The target is Endonuclease VII.

Target sequence: MIWTKDKLWELKELYENPFNNAKEIAEHFNMSVRELYNLAHRKGFVRGTYQEFGYQKCSTCKQILEANSDNFYINKNYKNGFGYECRPCARKRRMKKYYINKDVEK

Starting binder: NSSGRLSERDRRMMRAMGLSDYDLAEVESDPELRGLVDEFRREAPSLNPQEKMRRMAYLVVLIRREIRERAQ

The two are predicted to dock like this:
Amino acid sequence: MIWTKDKLWELKELYENPFNNAKEIAEHFNMSVRELYNLAHRKGFVRGTYQEFGYQKCSTCKQILEANSDNFYINKNYKNGFGYECRPCARKRRMKKYYINKDVEK
Amino acid sequence: NSSGRLSERDRRMMRAMGLSDYDLAEVESDPELRGLVDEFRREAPSLNPQEKMRRMAYLVVLIRREIRERAQ
């Protein structure tokens, strides 16, 4: 395949976004995943992380959410300043724990 | 209106992925770009969250590519 400036731009944009699947990118450009990784390495393209886009995955539900105080509790014990369990999951766990403790008292 | 077709969460995610306010305005004014968004919206309910994020990321690149080509 001949790599024009515009095709390399598209490849970089797709590749460096962590939400894009490498297999689907390779299929889009009619290449193997190995060829994709070799090209990206040669061009200096680096797979992005969710943190670089301001997101993180909830440890419980696995949903990818904005890394902010609306979605996660502030916790300075963690590297990024937020707990990794989203607020809805933490609330469900607290409610479940409350009912379990209430039943066990018997 | 076209802003009601995407959730606030989806719009925020697309912006994080590189879809500028200018790009969003072009989507609202261009039937072909709106068609791309509409196709995503029809498909999205059948996708799990990770699949939806992948399709969204791809959609953002398609929109940005189309707008970039028109500027050349």

All structures, and every gain, loss or tie in binding described here, were computed rather than measured.

## Variant 1: Met53→Phe and Val61→Ile

The Met53→Phe, Val61→Ile variant was predicted to bind far less strongly than the starting design. Both positions lie on binder helix 4, where Met53 had rested against target Phe19, and Val61 against target Glu13 and Leu14. The bulkier pair could not be placed reliably on the target, and neither substitution could be blamed individually.

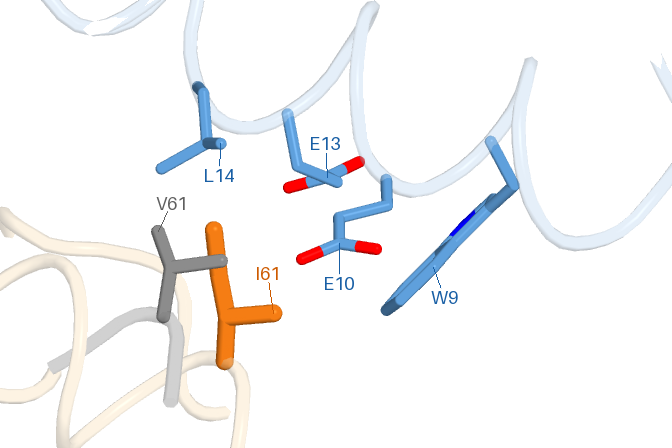
Val61→Ile beside target Trp9, Glu10, Glu13 and Leu14, with the old side chain gray, the new one orange and target residues blue. These views use one predicted model apiece and draw its polar contacts as dashes; a bond that most other predictions lack is treated as absent in the text.

## Variant 2: Met53→Leu

Met53→Leu came out as probably indistinguishable from the starting design in binding. Leucine kept the contact with target Phe19 and added target Tyr55, but binder Met13 and Ala57 slipped off Phe19, and binder Arg12 stopped packing against target Glu66. Gains and losses may have cancelled, and Met53 stayed.

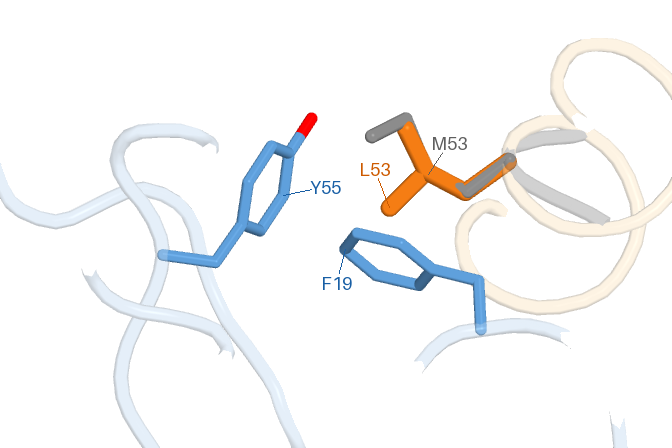
Met53→Leu with target Phe19 and Tyr55, the old binder superimposed on the new pose.

## Variant 3: Tyr58→Trp

Introducing Tyr58→Trp gave much tighter predicted binding. On helix 4, the tyrosine had only grazed target Leu14, Asn20 and His28. Tryptophan settled against the target's helical residues Leu14, Glu24, Ile25 and His28 and hydrogen-bonded to its Asn20. The larger ring presumably filled a partly hydrophobic hollow, outweighing the lost contact between binder Met13 and target Phe19. This became the current lead.

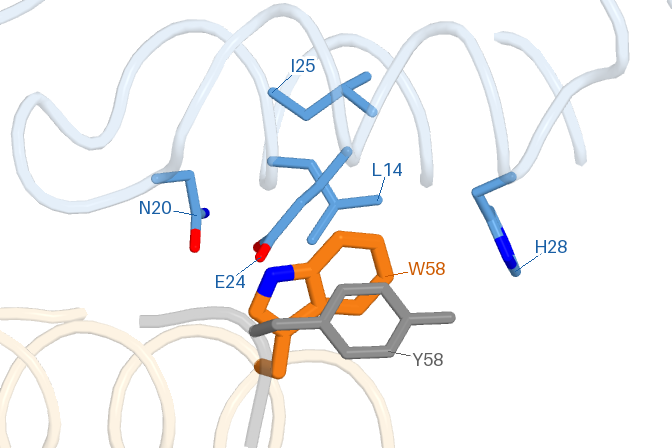
Tyr58→Trp among target Leu14, Asn20, Glu24, Ile25 and His28.

## Variant 4: Arg54→Ser and Ala57→Asn

In predicted binding, the Arg54→Ser, Ala57→Asn variant improved on the current lead. Position 54 traded a salt bridge with target Glu24 for contact with Phe19 and a hydrogen bond to Asn20, both in a target loop. Where Ala57 had merely brushed that loop's Asn17 and Asn20, asparagine lay against both and hydrogen-bonded to Asn20.

Binder Val61 also reached target Trp9, although binder Met13 and Met17 lost target Tyr55 and Phe19, respectively. Short polar side chains seemed to suit the loop, but the credit could not be divided. Both were carried forward.

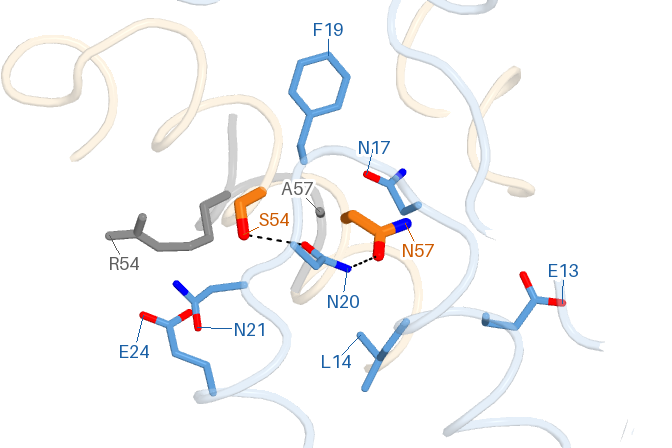
Arg54→Ser and Ala57→Asn near target Asn17, Phe19, Asn20 and Glu24.

## Variant 5: Val61→Ile

With Val61→Ile applied alone, modelled binding weakened sharply. Isoleucine touched the same target residues as valine: Trp9, Glu10, Glu13 and Leu14. Some contacts appeared elsewhere, but binder Arg64 lost its salt bridge to target Glu13, and binder Trp58 lost target Glu24. The extra methylene may have nudged the helix out of a snug fit, and valine was retained.

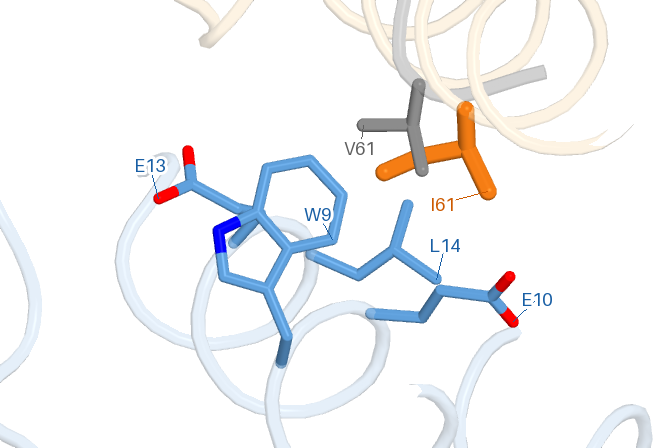
Val61→Ile against target Trp9, Glu10, Glu13 and Leu14.

## Variant 6: Asn57→Gln and Arg65→Gln

The Asn57→Gln, Arg65→Gln variant probably bound far less strongly than the current lead. It lengthened the side chain that had hydrogen-bonded to target Asn20 and neutralized the arginine that had leaned on target Trp9 and paired with Glu10. No dependable binding arrangement emerged, either change could have been responsible, and both were dropped.

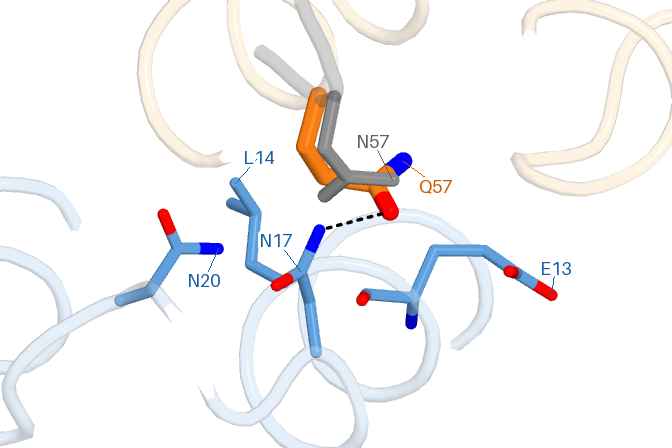
Asn57→Gln near target Glu13, Leu14, Asn17 and Asn20.

## Variant 7: Gln50→Glu and Ser54→Arg

Gln50→Glu with Ser54→Arg was flagged as probably much looser than the current lead. Position 50, early in helix 4, remained marginal, skimming target Tyr50 and Ile64. The restored arginine lay against target Phe19 and Asn20, but lacked serine's hydrogen bond and did not recover the salt bridge to Glu24. That loss, or the new negative charge, may have mattered; neither substitution was kept.

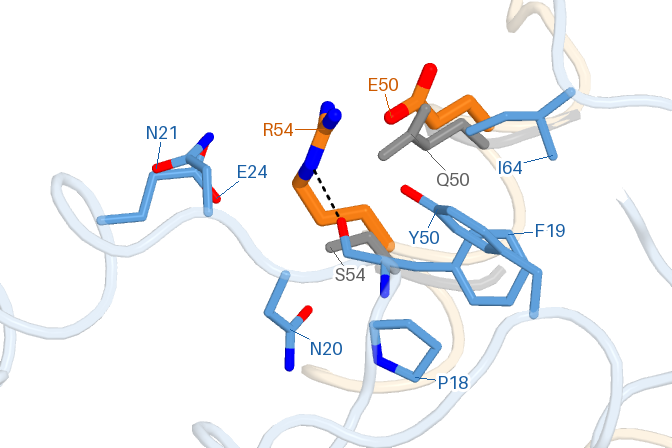
Gln50→Glu and Ser54→Arg with target Phe19, Asn20, Glu24, Tyr50 and Ile64.

## Variant 8: Arg64→Gln

Introducing Arg64→Gln loosened predicted binding. Glutamine still touched target Trp9 from helix 4 but could not replace the salt bridge to Glu13, suggesting that the charge mattered. Binder Arg65 also came off Trp9, and helix 1 lost contacts with target Glu66 and Phe53. Arg64 stayed.

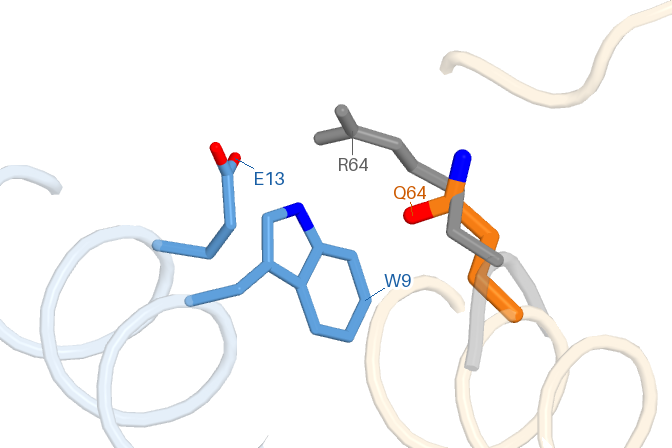
Arg64→Gln beside target Trp9 and Glu13.

## Variant 9: Asn57→Lys

Binding of the Asn57→Lys variant was predicted to be severely impaired, and it was set aside. Asparagine had fitted closely against target Asn17 and Asn20, whereas lysine yielded no trustworthy placement of the binder. A long, charged side chain was probably hard to accommodate against that loop.

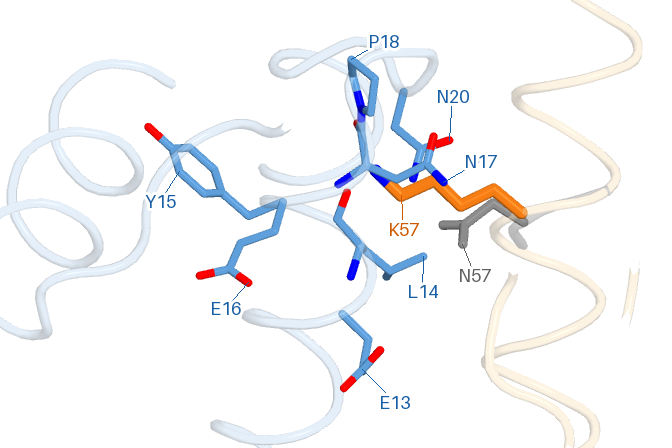
Asn57→Lys near target Glu13, Asn17 and Asn20, the variant superimposed on the earlier design's pose.

## Variant 10: Asn57→Gln

When Asn57→Gln was applied by itself, computed binding fell steeply. Glutamine still touched target Asn17 and Asn20, and it hydrogen-bonded to Asn17 and the backbone of target Glu13, but the bond to Asn20 was gone. The longer amide apparently overshot, and its new partners did not compensate. The current lead stood.

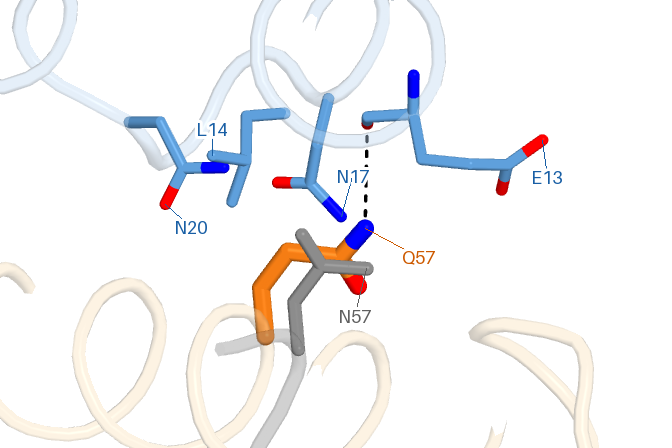
Asn57→Gln with target Glu13, Leu14, Asn17 and Asn20.

## Variant 11: Pro49→Met and Asn57→Leu

The Pro49→Met, Asn57→Leu variant probably bound much more weakly and was not adopted. Its position on the target was uncertain. Leucine resembles asparagine in size but has no side-chain group to hydrogen-bond with target Asn20. Pro49 had only grazed target Ile64, though replacing it could have altered the start of helix 4, so the cause remained ambiguous.

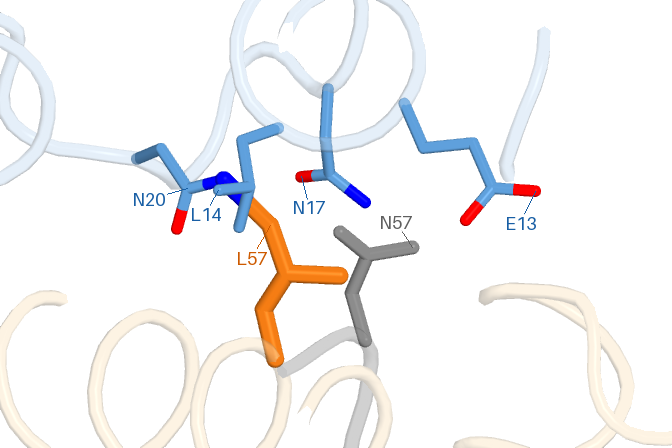
Asn57→Leu near target Glu13, Leu14, Asn17 and Asn20.

## Variant 12: Asn57→Arg

Asn57→Arg registered as probably far looser than the current lead and was discarded. As with lysine, no convincing complex was obtained. Arginine is a good hydrogen-bond donor, but it was presumably too long for the spot asparagine occupied against target Asn17 and Asn20.

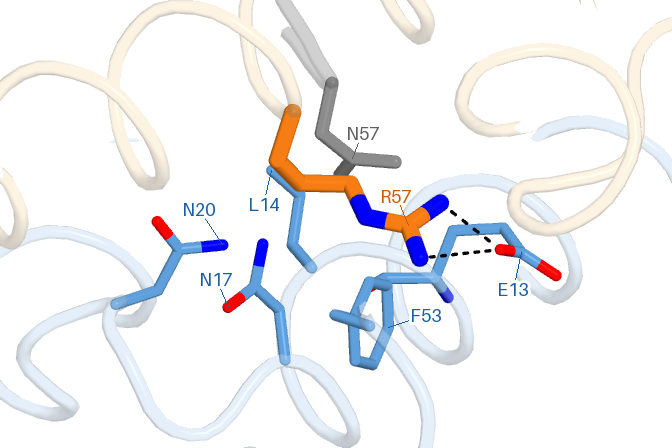
Asn57→Arg near target Glu13, Asn17, Asn20 and Phe53.

## Variant 13: Arg68→Glu

Introducing Arg68→Glu greatly reduced predicted binding. Near the end of helix 4, arginine had formed a salt bridge with target Asp6 and rested on Trp9. Glutamate made no lasting contact, probably because this acidic surface repelled it. Binder Val61 and Arg65 also lost target Glu13 and Trp9, respectively. Arg68 was retained.

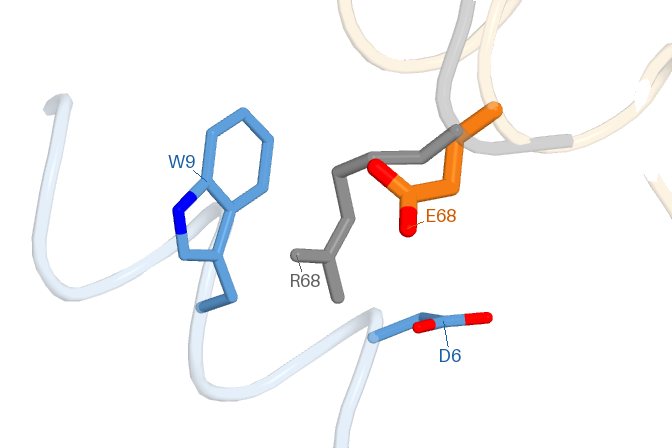
Arg68→Glu beside target Asp6 and Trp9.

## Variant 14: Asn57→His

In modelled binding, the Asn57→His variant was impaired, though less than the other replacements for this asparagine. Histidine touched target Glu13, Leu14 and Asn17 and preserved the hydrogen bond to Asn20, which may have softened the loss. Its ring perhaps shifted the helix, since binder Val61 lost target Glu13 and binder Arg65 lost target Trp9. Asn57 stayed.

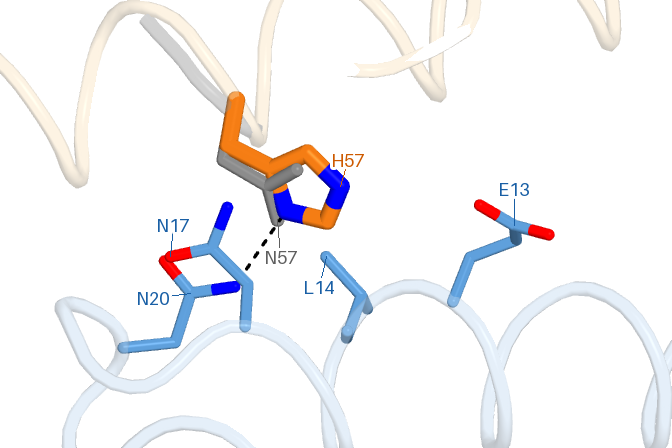
Asn57→His with target Glu13, Leu14, Asn17 and Asn20.

## Variant 15: Trp58→Glu and Val61→Arg

With Trp58→Glu and Val61→Arg applied together, binding was expected to weaken drastically. The original residues had flanked target Leu14, and their charged replacements gave no credible docking. Losing that hydrophobic packing was the likely cause, although the two effects could not be separated. The current lead was unchanged.

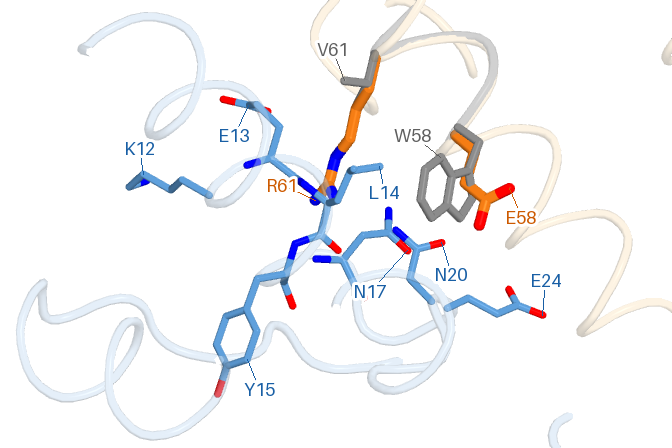
Trp58→Glu and Val61→Arg near target Glu13, Leu14, Asn20 and Glu24, the variant superimposed on the earlier design's pose.

## Variant 16: Arg64→Tyr

The Arg64→Tyr variant probably bound far less strongly and was not kept. Like glutamine, tyrosine touched target Trp9 but gave up the salt bridge to Glu13. This time binder Arg68 also lost its salt bridge to target Asp6, and binder Asn57 and Arg65 lost packing, suggesting that the rigid ring disturbed its neighbours along the helix.

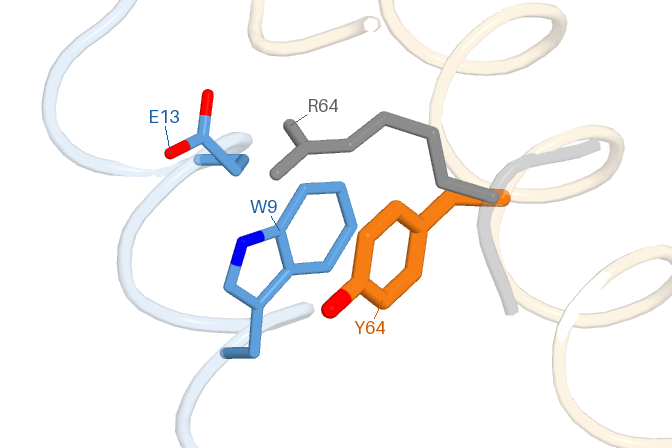
Arg64→Tyr beside target Trp9 and Glu13.

## Variant 17: Ala16→Lys

Ala16→Lys emerged as probably tighter than the current lead. On binder helix 1, alanine had touched target Phe53. Lysine kept that contact and added a hydrogen bond to the backbone of target Glu52, while binder Gln50 gained contact with target Ile64. Its length presumably let it lie along the aromatic ring and still reach a carbonyl oxygen. The substitution was carried forward.

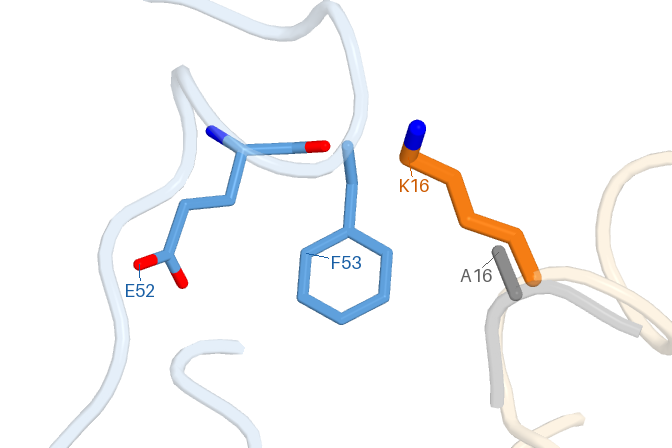
Ala16→Lys with target Glu52 and Phe53.

## The resulting design

The best design combined Ala16→Lys, Arg54→Ser, Ala57→Asn and Tyr58→Trp. It was predicted to bind far better than the starting binder, with a confidently modelled interface.

Final binder: NSSGRLSERDRRMMRKMGLSDYDLAEVESDPELRGLVDEFRREAPSLNPQEKMSRMNWLVVLIRREIRERAQ

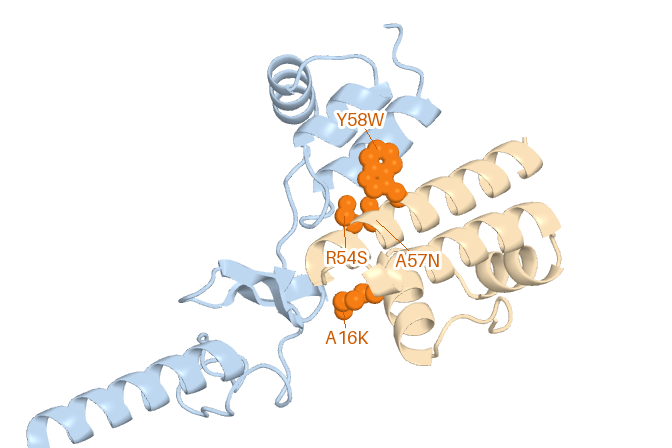
The whole final complex, with the target pale blue, the binder pale orange and side chains that differ from the start as orange spheres.

## What the target wants

The predictions favored an interface carried mainly by binder helix 4. At its center they preferred tryptophan at 58, against target Leu14, Glu24, Ile25 and His28, and a compact valine at 61, where even isoleucine was costly. The target's Asn17–Asn20 loop suited the short polar pair Ser54 and Asn57, both hydrogen-bonded to Asn20. Position 53 accepted methionine or leucine against target Phe19.

Arginines at binder 64, 65 and 68 matched target Glu13, Glu10 and Asp6 while surrounding its Trp9, though Arg65 was never tested alone. On helix 1, the predictions favored lysine at 16, reaching the backbone of target Glu52 and joining binder Met13 and Met17 against target Phe53.

They argued against bulkier side chains at 57 or 61, charged replacements for the 58 and 61 pair, and neutralizing or reversing the positive charges facing the target's acidic helix.